The target is a VRR-NUC domain-containing protein from Pedobacter.

Target sequence: MREKKQSEDDFQKECVRWIELQYPKLLVHHSPNGGKRNAREALKFKKMGTRAGCPDLMIYKKSKQYAGLAIELKVGTNGTTENQDLFLAELTANGWYCIVIRKMDIFMQTVKEYMSDAI

Starting minibinder: NEEKLKFHLKHFKKKLKSVKEYYKNNPEKYKSLDSKETFKYRVLNAKDQIKFLTRALKRRARAQ

Structure prediction before any mutation:
């Protein structure tokens, strides 16, 4: 029978591969917020402007209606954290289209619709 | 801007309703496990959007 569900990292890699092939000139950015940090390093990065909850993929391309596209990726039924919710809400308040996506076909359709101003 | 938050909340509430209605009215399009999973995640994604927008509006109301 089919193997089990991919990790969030694997899903993100698949999304990035597809979007880079389909839209090779599109500015797509992932800000890494992972990795172990001791308390001193965490404080340093916070003072330098690192902020919890940044969406997985930021697409810096305006559309007719929106300033940009921000995508939080999840696998299965994993929920968004409070920090993610607040970050997404502030982007929305500043004119971004923000969406949580859990499946590759939904990701592909969302990006195509955004790029064609169908959203 | 609070107006954009309210607009998006209304948008995703409408989207949640339309996704559910489409599923109910088009069972032939949802016969495969993959298509059923897509429906499940469209519903869950809309609920996520409603959640974070509702939270944001509540926080702004308390701060007034």

All structures and outcomes described here are model predictions, not experimental results.

The first step makes three replacements in the binder: Lys4→His, Tyr41→Arg and Arg42→Lys. Lys4 lies against target Ala93 and Gly95, Tyr41 covers target Gly76, Arg102 and Lys103, and Arg42 touches target Ile106 and hydrogen-bonds to Gln109. Computed binding goes down, so the starting design remains the incumbent. Arg41 pairs with target Asp105, but His4 only grazes the surface, Lys42 disengages, and binder Asp34 and Glu37 lose target Lys103. One new salt bridge probably cannot repay those losses.

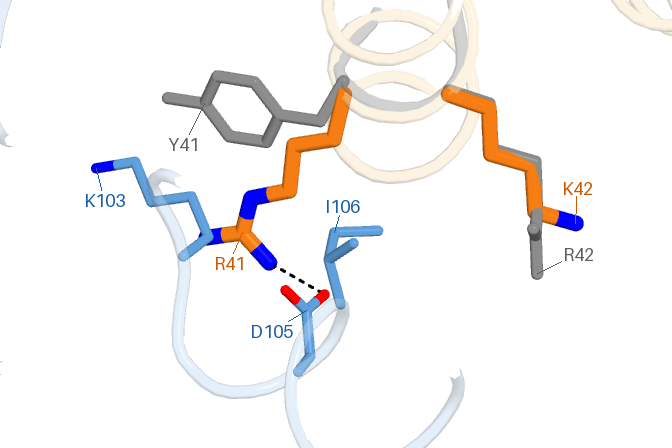
Tyr41→Arg and Arg42→Lys near target Lys103, Asp105 and Ile106, with old side chains gray, new ones orange and target residues blue. These views use one predicted model apiece and draw its polar contacts as dashes; the text goes by what most predictions agree on, which may be fewer bonds.

Next comes Arg55→Lys, where the arginine, on the binder's second helix, forms a salt bridge with target Asp85. The variant is predicted to bind better and becomes the incumbent. Lysine reaches both Asp85 and Glu82 of the target, suggesting that its compact charged tip fits well between the two carboxylates.

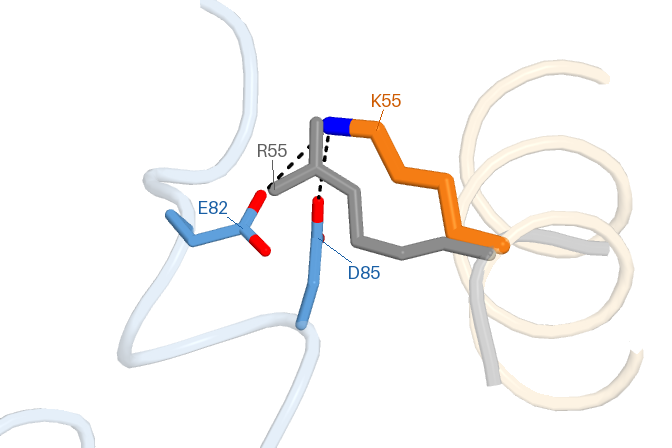
Arg55→Lys beside target Glu82 and Asp85.

His11→Asn, Glu37→Lys and Leu44→Phe arrive together. His11 brushes target Tyr97, Glu37 rests against target Lys103, and Leu44 contacts target Thr77 and Arg102. The modelled interaction gets much weaker, and the set is dropped. Asn11 and Lys37 find no stable partner, Phe44 scarcely reaches Arg102, and the binder shifts, losing contacts near its N-terminus. Repulsion between Lys37 and target Lys103 could contribute, as could the bulkier ring, but neither is isolated.

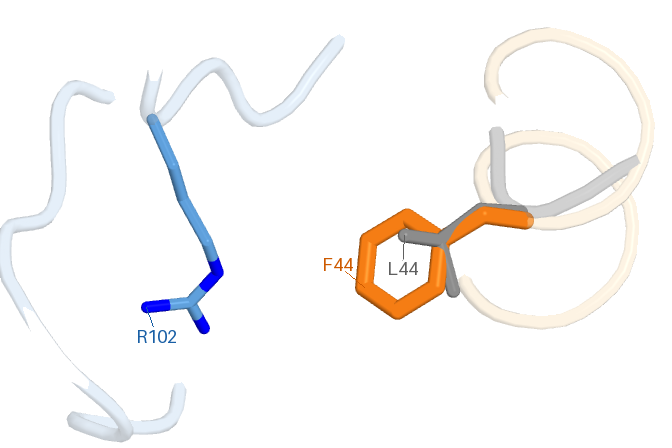
Leu44→Phe beside target Arg102, with the old binder overlaid on the new pose.

The following step combines His8→Tyr, Phe12→Met and Lys51→Gln. On the first helix, His8 sits among target Tyr66, Thr92 and Tyr97, and Phe12 also meets Tyr97; on the second, Lys51 skims target Thr80 and Asp85. The result is a much poorer predicted binder and is discarded. Gln51 hydrogen-bonds to both its target neighbours, but Tyr8 keeps only Tyr66 and Met12 makes no lasting contact. Loosening the first helix from this aromatic patch is a plausible cause.

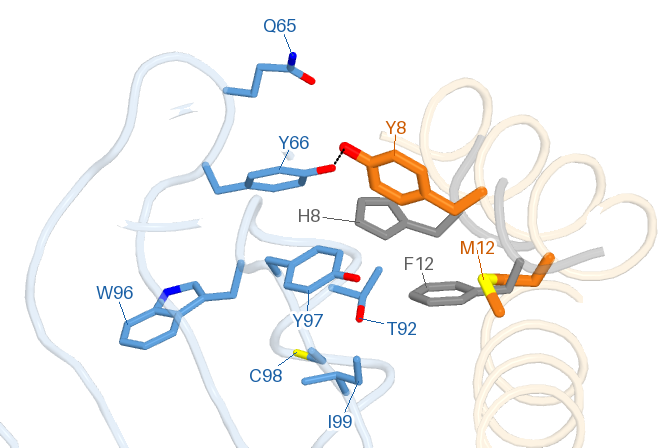
His8→Tyr and Phe12→Met facing target Tyr66, Thr92 and Tyr97.

Gln49→Asn shortens a binder side chain that touches target Ile99 and hydrogen-bonds to the backbone of Cys98 and Val100. This is predicted to be harmful, and glutamine stays. Asn49 retains the bond to Val100 but loses that to Cys98, while binder Asp34 and Thr38 lose contacts with target Lys103. The shorter amide may hold the strand only at some cost to the helix's seating.

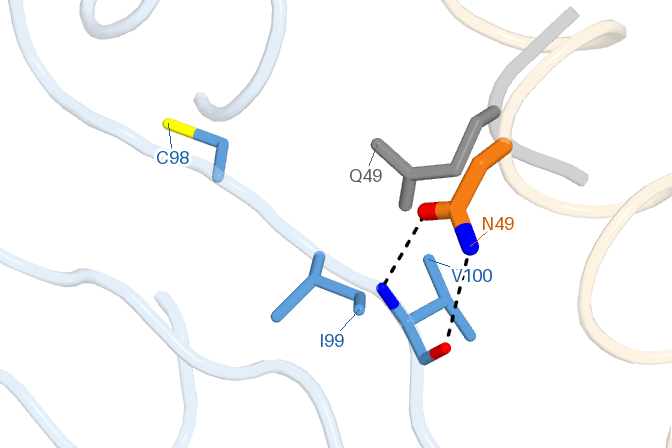
Gln49→Asn against target Cys98, Ile99 and Val100.

Asp34→Gly removes a binder carboxylate that pairs with target Lys103 but also lies near the like-charged Asp105. Computed binding falls, so the aspartate is retained. Gly34 has no steady contact, and binder Thr38 loses its hydrogen bonds to both target residues. The salt bridge seems to support a small polar network worth more than the nearby repulsion costs, though glycine may also destabilize the helix.

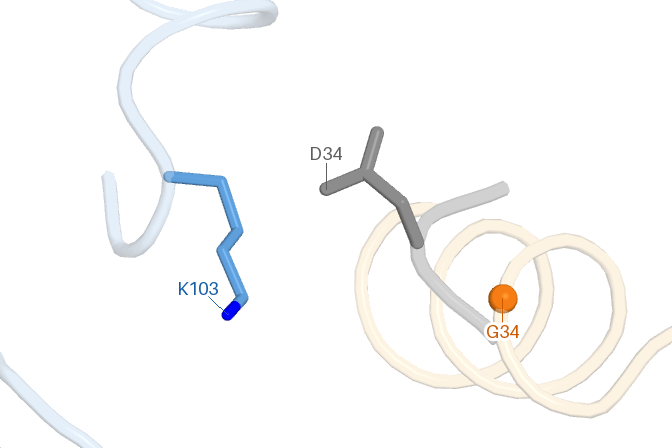
Asp34→Gly near target Lys103.

Another combination brings His11→Tyr, Arg42→His and Arg59→Tyr. His11 lightly touches target Tyr97, Arg42 engages target Ile106 and Gln109, and Arg59 pairs with target Glu82 while lying on Leu86. The design is predicted to bind far worse and is set aside. It cannot be placed on the target with confidence, so no contacts are available to explain the loss.

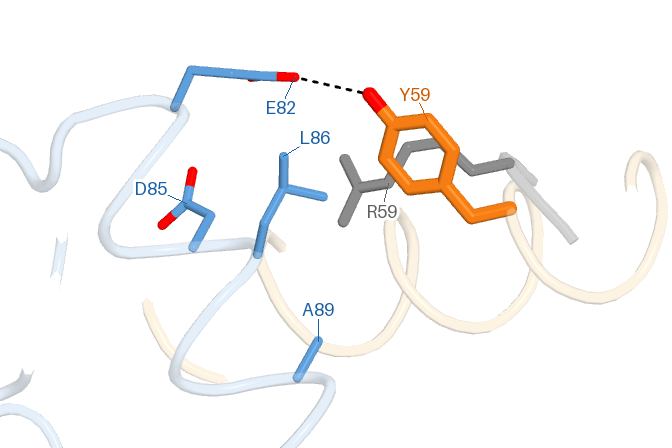
Arg59→Tyr with target Glu82, Asp85, Leu86 and Ala89.

Phe12→Tyr adds a hydroxyl to the binder ring that leans on target Tyr97. Computed binding is about unchanged, and the incumbent stands. Tyr12 keeps the ring contact, while gains at binder Lys51 and Phe52 accompany losses at Lys4 and Gln49. Either aromatic side chain apparently serves.

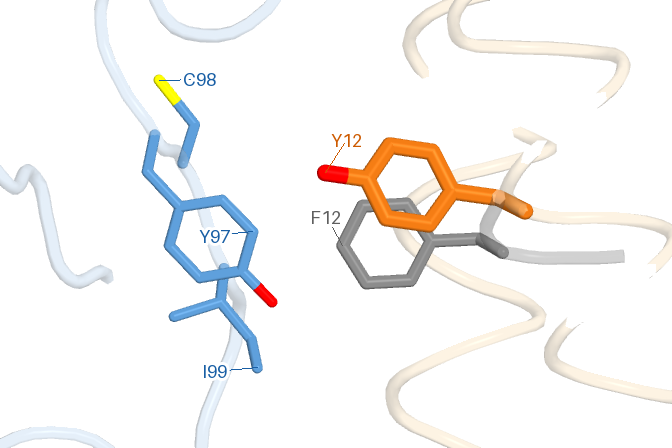
Phe12→Tyr alongside target Tyr97, Cys98 and Ile99.

Arg42→Glu reverses the charge of the binder residue touching target Ile106 and hydrogen-bonding to Gln109. The replacement is predicted to be harmless, though it is not adopted. Glu42 still contacts Ile106 but lacks the hydrogen bond, which suggests that neither that bond nor the positive charge matters much.

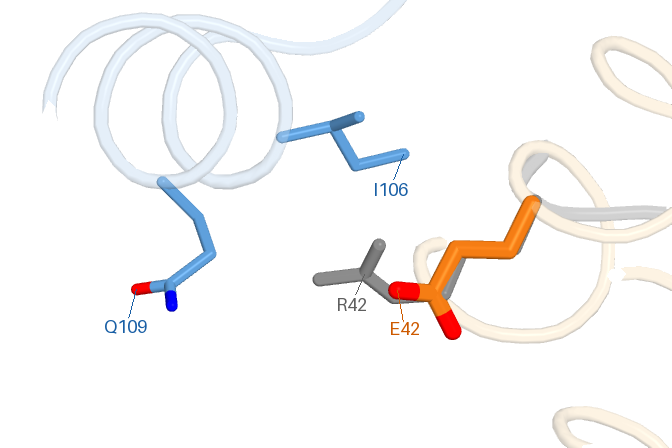
Arg42→Glu near target Ile106 and Gln109.

Thr38→Leu replaces a binder threonine that hydrogen-bonds to target Lys103 and Asp105 and nestles against Ile106. The modelled interaction gets weaker, and threonine is kept. Leu38 makes only glancing contact with Asp105, and binder Asp34 loses its salt bridge. This charged corner seems to suit a small hydroxyl-bearing residue, and positions 34 and 38 again look interdependent.

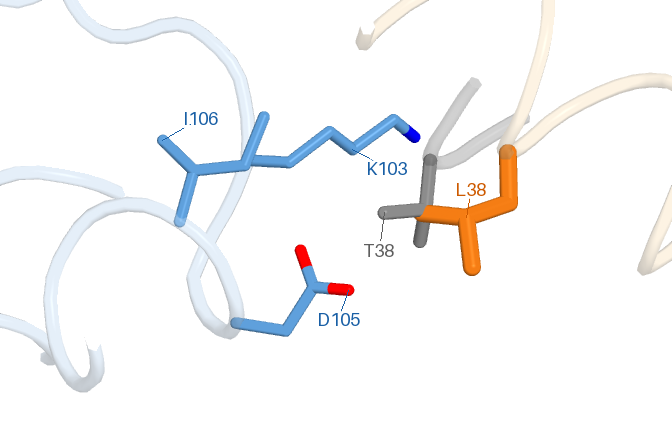
Thr38→Leu among target Lys103, Asp105 and Ile106.

Near the binder's N-terminus, one step makes Asn1→Gly, Leu5→Met and His8→Glu. Asn1 shares a backbone hydrogen bond with target Ala93, Leu5 covers target Ala89, Thr92 and Ala93, and His8 contacts target Tyr66, Thr92 and Tyr97. Computed binding goes up, and all three enter the incumbent. Gly1 preserves the backbone bond, Met5 touches only Ala93, and Glu8 lies against Tyr66 and Thr92, gaining a hydrogen bond to the former. A carboxylate is a good acceptor for a tyrosine hydroxyl, which may explain the gain, although no single replacement can be credited.

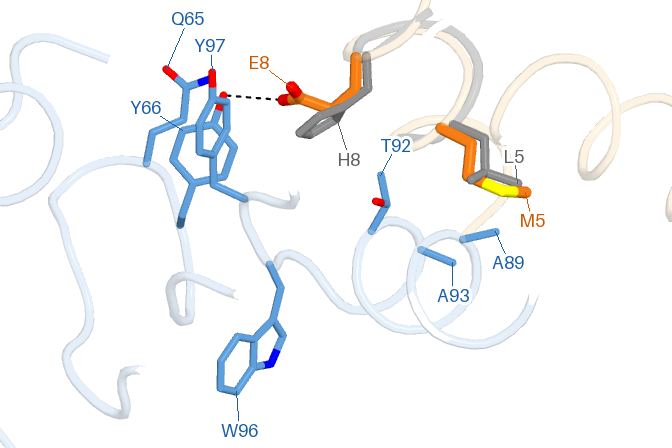
His8→Glu and Leu5→Met opposite target Tyr66, Ala89, Thr92, Ala93 and Tyr97.

Asn45→Asp puts a charge on a binder residue that contacts target Val100 and hydrogen-bonds to its backbone and to Arg102. This gives a poorer predicted binder, and the incumbent is unchanged. Asp45 touches target Val100, Ile101 and Arg102, forming a salt bridge and a backbone hydrogen bond with the arginine, but loses the bond to Val100. The contacts look richer and do not readily explain the result; the cost of desolvating a carboxylate is one possibility.

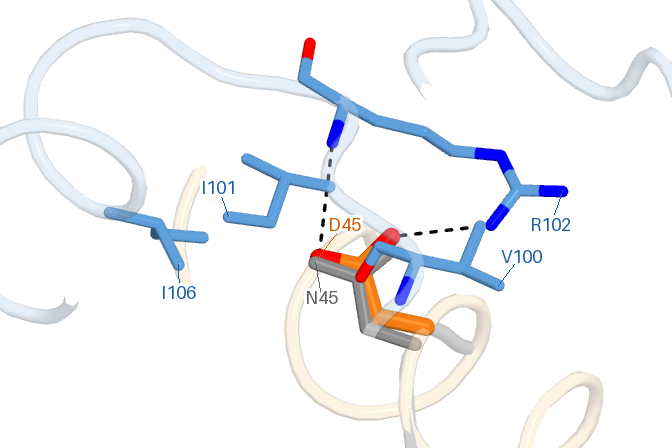
Asn45→Asp with target Val100, Ile101, Arg102 and Ile106.

Gln49→Ser trims a binder glutamine that, in the present incumbent, only rests on target Ile99, without its earlier backbone bonds. The replacement is predicted to be helpful and is carried forward. Ser49 hardly touches the strand, but binder His11 gains a hydrogen bond to target Tyr97, and binder Phe52 reaches target Cys98. Serine may be small enough to let its neighbours settle, whereas asparagine still pressed on the strand, though the two were tried in different backgrounds.

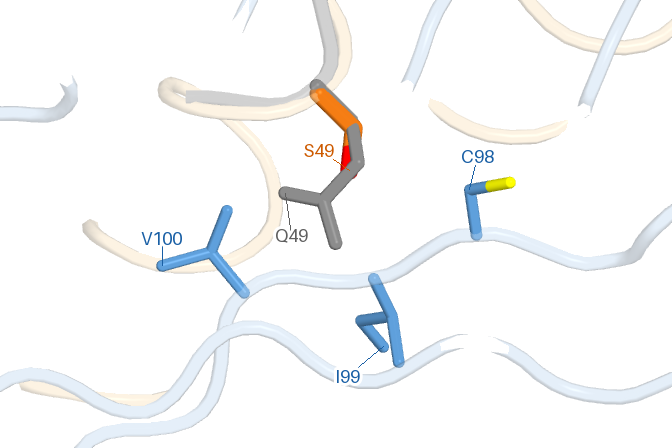
Gln49→Ser against target Cys98, Ile99 and Val100.

Glu37→Gln neutralizes the binder side chain lying along target Lys103. The modelled interaction stays about as strong, so the incumbent keeps glutamate. Gln37 makes the same contact, implying that a negative charge is unnecessary here.

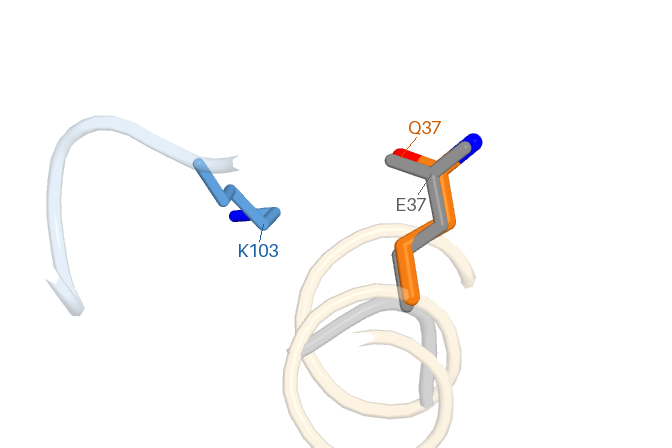
Glu37→Gln beside target Lys103.

Met5→Leu, Glu37→Gln and Asn45→Asp are then tried together. Met5 now touches target Thr92 and Ala93, Glu37 meets target Lys103, and Asn45 bonds to target Val100 and Arg102. The combination is predicted to bind better and takes over as the incumbent. Leu5 recovers target Ala89, Gln37 holds its contact, and Asp45 again pairs with Arg102, while binder His11 and Phe12 add packing against target Tyr97 and Ile99, respectively. Alone, Gln37 was neutral and Asp45 unfavorable, so leucine may supply the gain, or Ser49, a turn away, may now help accommodate the aspartate. This step cannot separate those explanations.

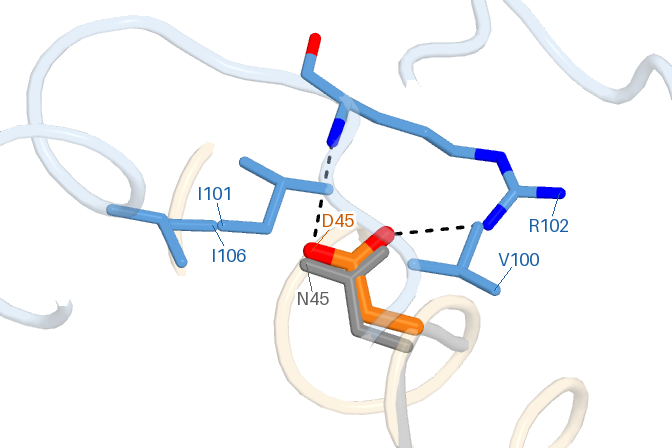
Asn45→Asp amid target Val100, Ile101, Arg102 and Ile106.

His11→Ser, Asp45→Thr and Asp48→Gly follow. His11 touches and hydrogen-bonds to target Tyr97, and both aspartates contact target Val100 and form salt bridges with Arg102. Computed binding drops sharply, and none is kept. Ser11 and Gly48 lose steady contact, while Thr45 touches target Ile99 and bonds to the Val100 backbone. Stripping Arg102 of both acidic partners is a likely cause, perhaps compounded by the lost histidine contact and a glycine in mid-helix.

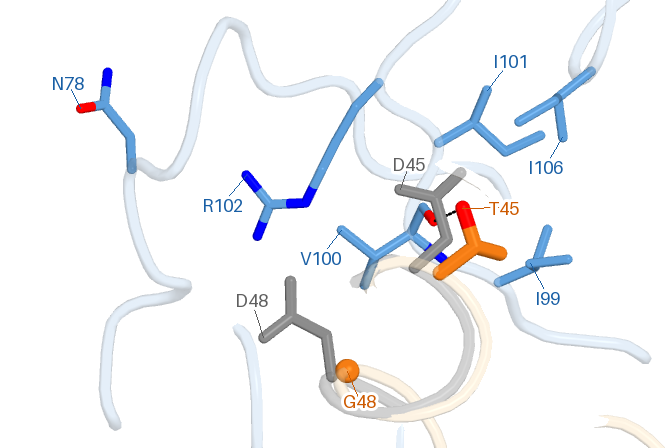
Asp45→Thr and Asp48→Gly near target Ile99, Val100 and Arg102.

The best design overall is therefore the incumbent, a far better predicted binder than the start, with a confidently modelled interface. It carries Asn1→Gly, His8→Glu, Glu37→Gln, Asn45→Asp, Gln49→Ser and Arg55→Lys.

Final sequence: GEEKLKFELKHFKKKLKSVKEYYKNNPEKYKSLDSKQTFKYRVLDAKDSIKFLTKALKRRARAQ

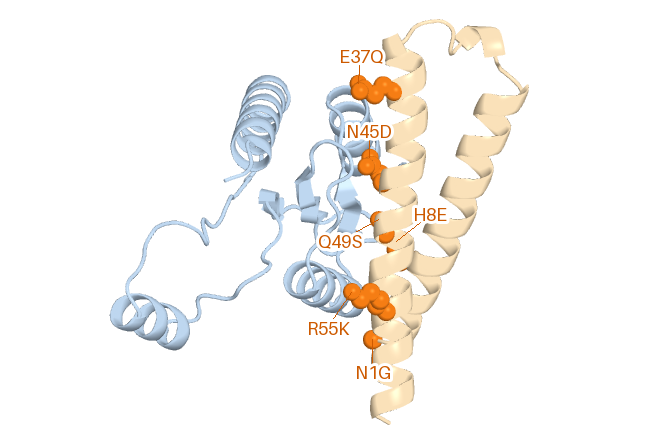
The whole final complex, with the target pale blue, the binder pale orange and side chains that differ from the start as orange spheres.

The predictions favor a binder whose second helix answers the target's charges. That means Asp34 and the small, polar Thr38 at target Lys103 and Asp105, lysine at 55 opposite target Asp85, and acidic character facing target Arg102, supplied by Asp48 and, depending on background, Asp45. Position 49 does well with a small serine. Binder Tyr41, Leu44 and Phe52 provide packing, though none is tested alone. On the first helix, the favored arrangement has Leu5 on target Ala89, Thr92 and Ala93, Glu8 bonding to target Tyr66, and His11 with an aromatic residue at 12 against target Tyr97.

Binder position 37 tolerates a neutral amide, and 42 a reversed charge. The predictions disfavor glycine at 34, leucine at 38 and asparagine at 49, and they weigh heavily against combinations that pull the first helix off target Tyr97 or leave target Arg102 without an acidic partner.